User: A tryptophan lies among glutamates on the strands of this site, on the copper chaperone CopZ from the Terrabacteria group.

The target sequence is MRVRLQLAGMSCQHCVRAVTQALQGIAGVHAAEVSLEPQEAWVDYDPDQASLEAMRAAVEAEGYQVVAVDPVEG

The starting nanobody is QVQLQESGGGLVQAGGSLRLSCAAAGRTSSINAMGWFRQAPGKEREFVGTMGLTLGRTYYADSVKGRFIISRDNAKNTVYLQMNSLKPEDTAVYYCAAADLIHYDEDYYNYWGQGTQVTVSS

Here is the predicted structure of the unmutated complex.
């Protein structure tokens, strides 16, 4: 499955790398692609292993916000 | 070190199409975005569009949305810019650029090609 996370609070390259690594570290996440402008992440994942709640928690643990979650077909 | 080489520029009539190519060589594992910028004579270089290299998400300037399509051939480390419905205003030198993140601002792009001229006659 694939989801778009709309993000806030990122301001630099380090922020993008930190969020990318945090999302990729979740079991069941196959790939994550994070952009600084627009501030968003696209995540390809196995819904039986990875959850939207885990993704939000991982982004928030890095100090940023998930302001919207948009499911998409992957 | 990443080296970028553009090709495919030329002269075309308004309403026509061209496809630009950008081949990447070297330490390409350090780049996560490849995109296109353009510069008309006497103007500042402007964003055209970019592609994220992990999932292939594409982002475009409003002036080219619906006319330009970025695609890639991962086997050749090559990104393409298909330019359709070309207008005289699209006349510029087109540059391929690469970065370690997706962004619209050219200051985030660390590697640049030499540029290829696109001229659209009316």

How do they meet?

Expert: All structures and binding effects here are computed, not measured. Numbering runs sequentially along each chain. The nanobody's CDR2 lies against the target's Glu33, Glu40 and Trp42. Its CDR3 reaches the target's helical Gln13 and Val16 and the loop from Leu36 to Pro38.

User: What do the CDR3 mutations L101V and H103Y do?

Expert: Together they are predicted to strengthen binding, and both are kept. Position 101 moves from the target's Gln13 and Val16 to Arg17 and Thr20, while 103 leaves Leu36 and Glu37 for Gln13. The loop seems to resettle along the helix, but neither mutation can be credited alone.

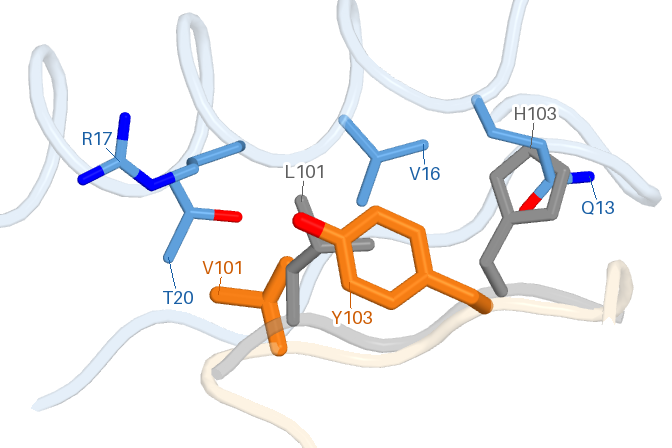
L101V and H103Y near target Gln13, Val16, Arg17 and Thr20, with old side chains gray, new ones orange and target residues blue. Only one of the repeated predictions is pictured each time, with dashes for its possible hydrogen bonds; only those that persist from model to model count as bonds in the text.

User: What about D105T, also in CDR3?

Expert: Predicted binding is greatly reduced. Asp105 rests against the target's Gln13, whereas the threonine variant cannot be placed reliably. Aspartate may support this arrangement of the loop.

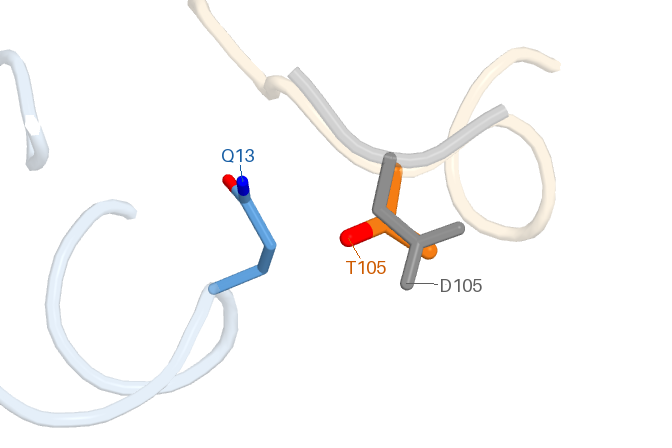
D105T beside target Gln13.

User: And D105T with N32D in CDR1?

Expert: The pair comes out behind the best design so far in the prediction. Position 32 makes no lasting target contact either way. Position 105 loses the target's Gln13, as does the backbone of the nanobody's Tyr104, which may explain the setback.

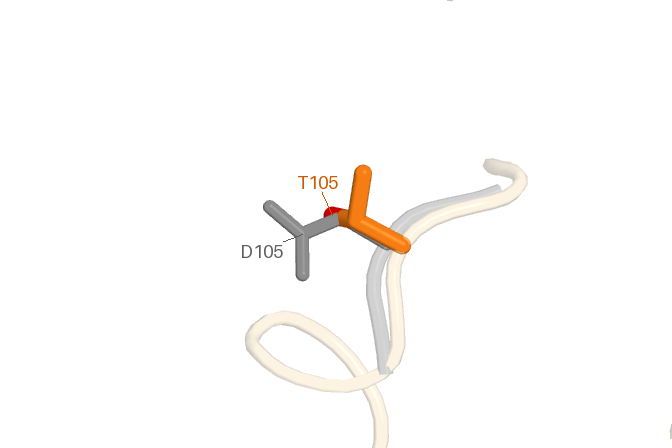
D105T, with no target residue close enough to draw.

User: How do L55D and Y59V fare in CDR2?

Expert: They are predicted to weaken binding sharply, leaving the complex uncertain. Leu55 covers the target's Ala31, Ala32, Glu33 and Trp42, while Tyr59 touches Ser35 and Pro38 and hydrogen-bonds to Glu40. Adding negative charge near glutamates and removing the ring could both hurt.

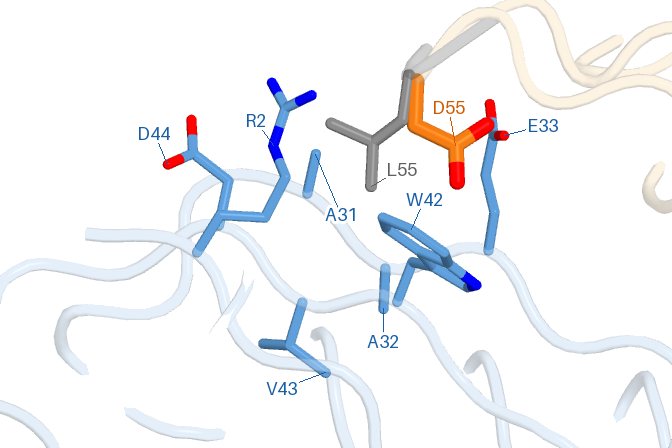
L55D, laid onto the earlier pose, near target Glu33, Trp42 and Asp44.

User: What happens with T54D?

Expert: It is inferior by the score. This CDR2 position keeps its backbone hydrogen bond to the target's Glu33 and gains contact with Ala31, but loses threonine's side-chain bond to Glu33. Aspartate lacks the donor hydroxyl and probably repels the glutamate.

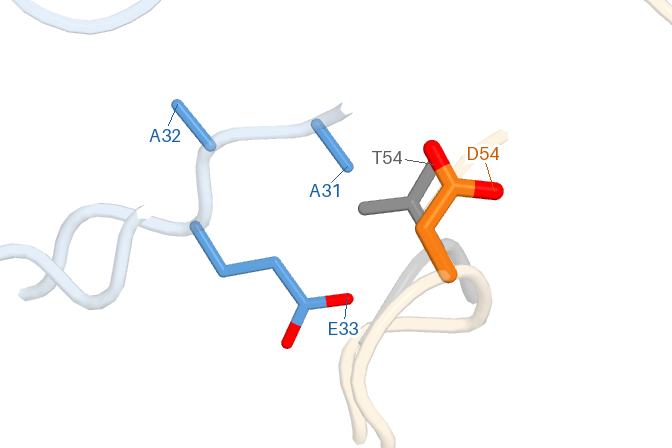
T54D beside target Ala31, Ala32 and Glu33.

User: And L55Y?

Expert: This mutation is predicted to diminish binding. Tyrosine gives up the target's Ala31 and Ala32, reaches Arg2 and hydrogen-bonds to Asp44. However, nanobody positions 53, 55 and 57 lose their backbone bonds to Glu33, and Thr54 loses its side-chain bond. The larger ring apparently disturbs CDR2's grip.

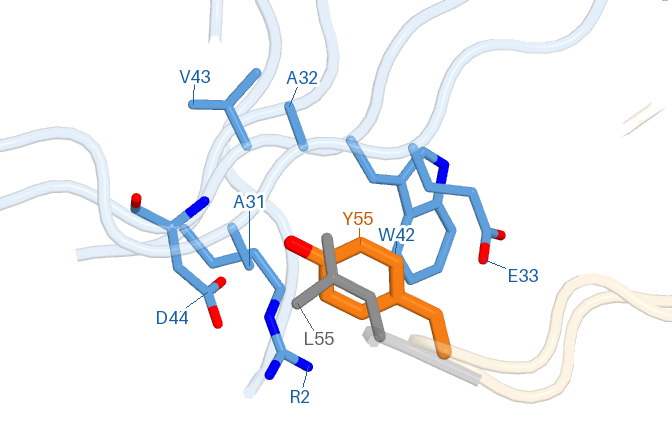
L55Y near target Arg2, Glu33, Trp42 and Asp44.

User: What if L55Y comes with Y59W?

Expert: Predicted binding is reduced. Trp59 bonds to the backbone of the target's Glu37 but gives up Pro38 and Glu40. The nanobody's Arg57 gains salt bridges to Glu33 and Glu40, yet the same hydrogen bonds to Glu33 disappear as with L55Y alone. The new contacts seem not to compensate.

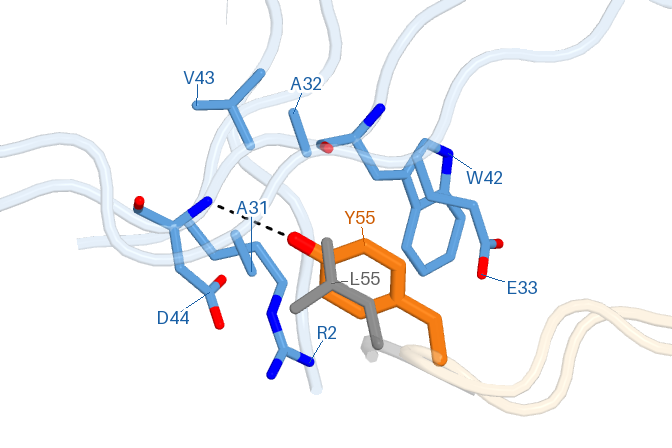
L55Y in the double mutant, near target Arg2, Glu33, Trp42 and Asp44.

User: What about Y59N with V101W?

Expert: They come out far behind in the prediction, with no dependable binding geometry. Asparagine may be too short to replace Tyr59's bond to the target's Glu40, and tryptophan may crowd the helix where Val101 meets Arg17 and Thr20. This trial cannot separate the two.

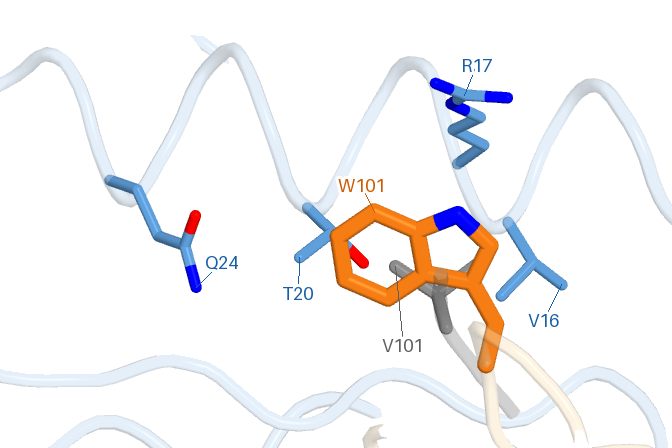
V101W near target Val16, Arg17, Thr20 and Gln24.

User: How does R57N do in CDR2?

Expert: It is predicted to weaken binding severely, and the nanobody's placement becomes doubtful. Arg57 lies against the target's Glu33 and Trp42 and bonds to Glu33 through its backbone. A long, positive side chain plausibly suits this aromatic, acidic patch, and asparagine is short and neutral.

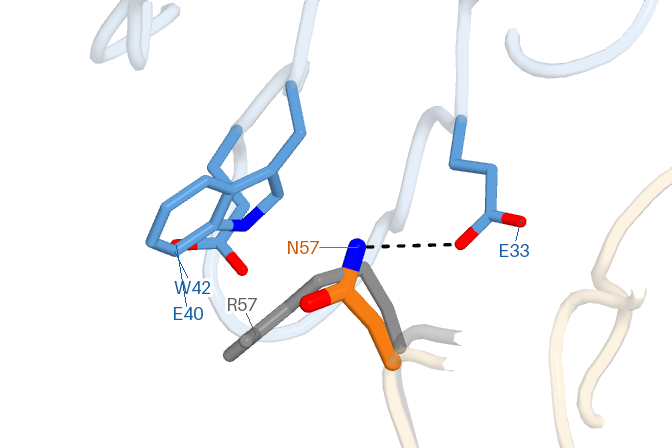
R57N near target Glu33, Glu40 and Trp42.

User: And R57L with Y104R?

Expert: The pair is far inferior by the score and yields no trustworthy complex. Leucine removes Arg57's charge, while arginine replaces the CDR3 ring lying against the target's Glu37. Given R57N, losing Arg57 could be enough, so Y104R's share is unknown.

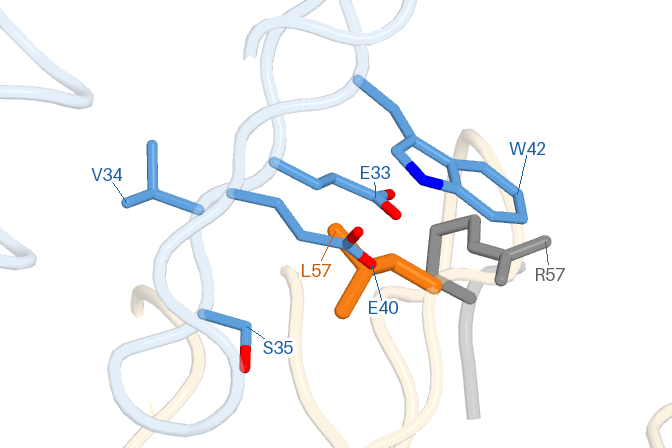
R57L near target Glu33, Ser35, Glu40 and Trp42.

User: What does G52Y do?

Expert: Predicted binding is heavily reduced, with no clear docking arrangement. Gly52 only grazes the target's Glu33, but it adjoins the CDR2 stretch that bonds to that residue. There is probably no room for a ring.

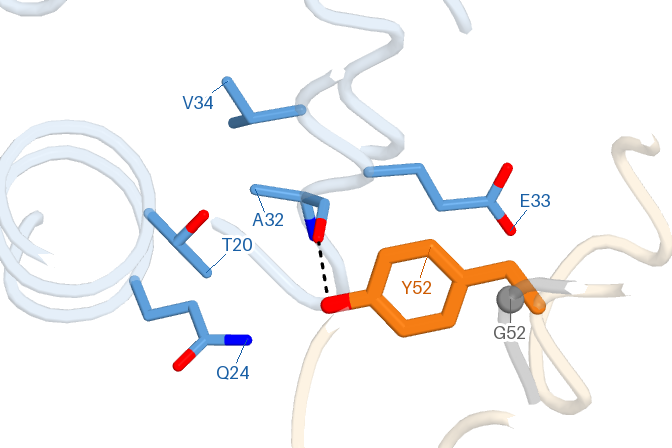
G52Y near target Ala32, Glu33 and Val34.

User: And Y104H?

Expert: It is predicted to boost binding and joins the best design so far. Like tyrosine, histidine rests against the target's Glu37, bonds to that residue's backbone, and uses its own backbone to bond to Gln13. These unchanged contacts don't explain the gain.

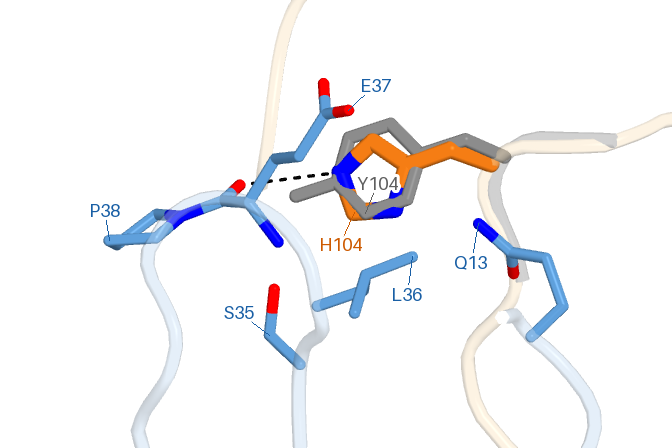
Y104H near target Gln13, Leu36, Glu37 and Pro38.

User: What about Y103T with D105T?

Expert: This pair comes out ahead in the prediction and is carried forward. Both positions leave the target's Gln13, and 103 also gives up a hydrogen bond to Arg17. Both threonines now hydrogen-bond to Glu37, whose carboxylate suits hydroxyl donors. In CDR2, Thr54 loses its side-chain bond to Glu33. D105T fared badly earlier, so its effect seems to depend on its neighbours, now Thr103 and His104.

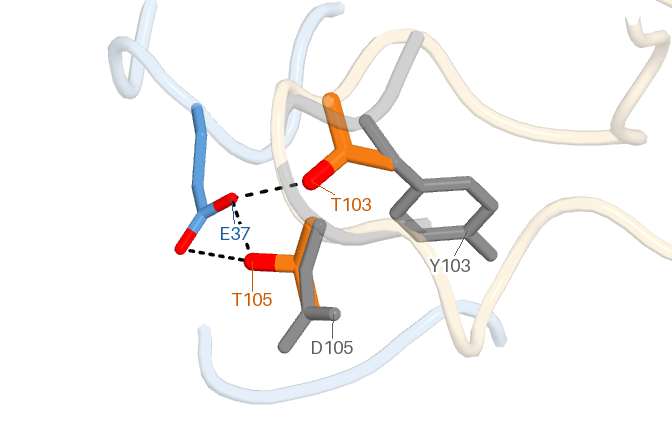
Y103T and D105T beside target Glu37.

User: How does V101G fare?

Expert: It is predicted to diminish binding greatly. Val101 now sits against the target's Gln13 and Val16, and glycine replaces those contacts with a backbone bond to Gln13. Losing nonpolar bulk and loosening the loop probably outweigh that bond.

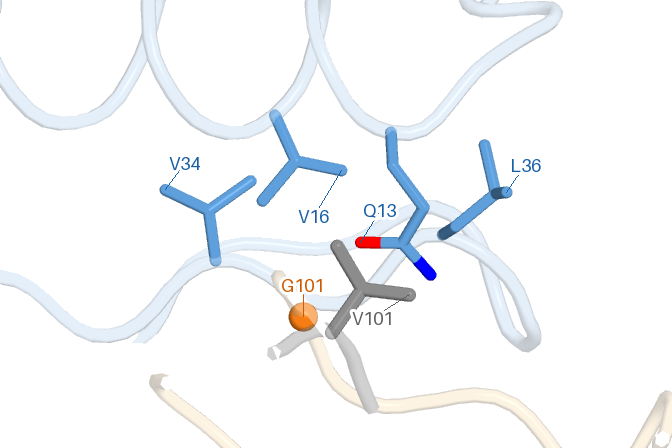
V101G near target Gln13, Val16, Val34 and Leu36.

User: And N32D by itself?

Expert: Predicted binding is improved, so the mutation stays. Neither residue makes lasting contact with the target, but the nanobody's Val101 gains contact with the target's Leu36, and its Tyr108 with Gln13. The effect may be indirect, through the seating of CDR3. Its earlier pairing with D105T evidently did not settle its worth.

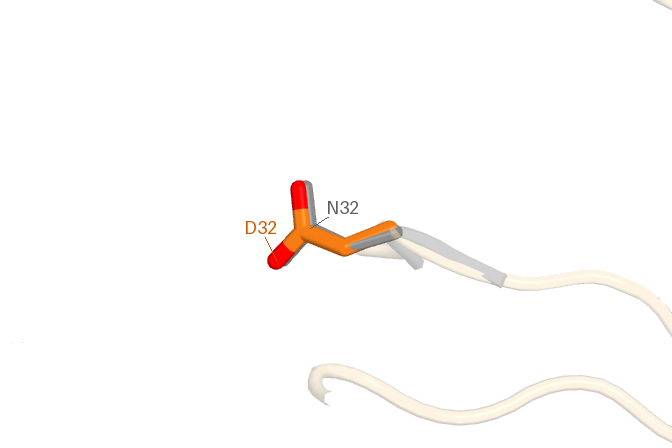
N32D, with no target residue near enough to show.

User: What happens with I102M in CDR3?

Expert: It comes out far behind in the prediction. Methionine keeps isoleucine's contacts with the target's Glu33 and Ser35 and its backbone bonds to Ser35, Leu36 and Glu37, so contacts don't explain the drop. Branched isoleucine may hold the backbone more firmly in shape.

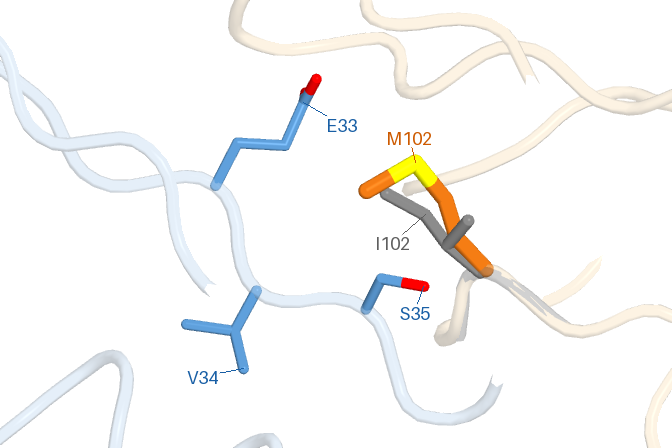
I102M near target Glu33, Val34 and Ser35.

User: And T54N?

Expert: Predicted binding is reduced, although asparagine retains the contacts with the target's Glu33 and adds a bond to Ala32's backbone. The contacts offer no explanation. Since aspartate also falls short, threonine's branched shape may suit this position.

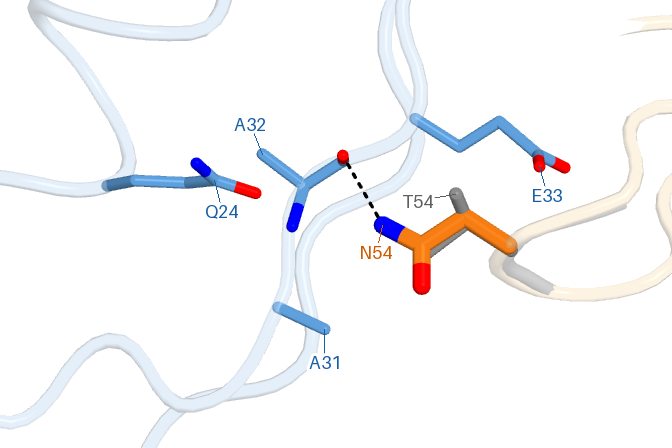
T54N near target Ala31, Ala32 and Glu33.

User: Which design is best overall?

Expert: The one carrying N32D, L101V, H103T, Y104H and D105T relative to the start. It is predicted to bind far better, with a confidently modelled interface.

Its sequence is QVQLQESGGGLVQAGGSLRLSCAAAGRTSSIDAMGWFRQAPGKEREFVGTMGLTLGRTYYADSVKGRFIISRDNAKNTVYLQMNSLKPEDTAVYYCAAADVITHTEDYYNYWGQGTQVTVSS

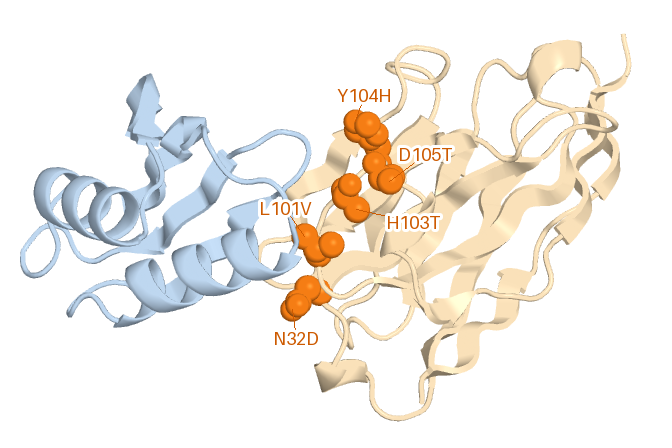
The final complex, with the target pale blue, the nanobody pale orange and the changed side chains as orange spheres.

User: What does this target want from a binder?

Expert: The predictions favor two anchors. In CDR2, the backbone at 53, 54, 55 and 57 bonds to the target's Glu33. This goes with tiny Gly52, branched Thr54, nonpolar Leu55 and positive Arg57 against the target's Trp42, and Tyr59 reaching its Glu40.

In CDR3, they favor compact, nonpolar Val101 against the target's Gln13, Val16 and Leu36, and branched Ile102 along its Ser35 to Glu37. Polar Thr103, His104 and Thr105 gather around the target's Glu37, with the threonines favored as a pair. Asp32 in CDR1 appears to help indirectly.

The predictions argue against negative charge at 54, bulky rings at 52 or 55, replacing Arg57, glycine at 101 and methionine at 102. Extra contacts seem a poor trade when they cost the backbone bonds to the target's Glu33.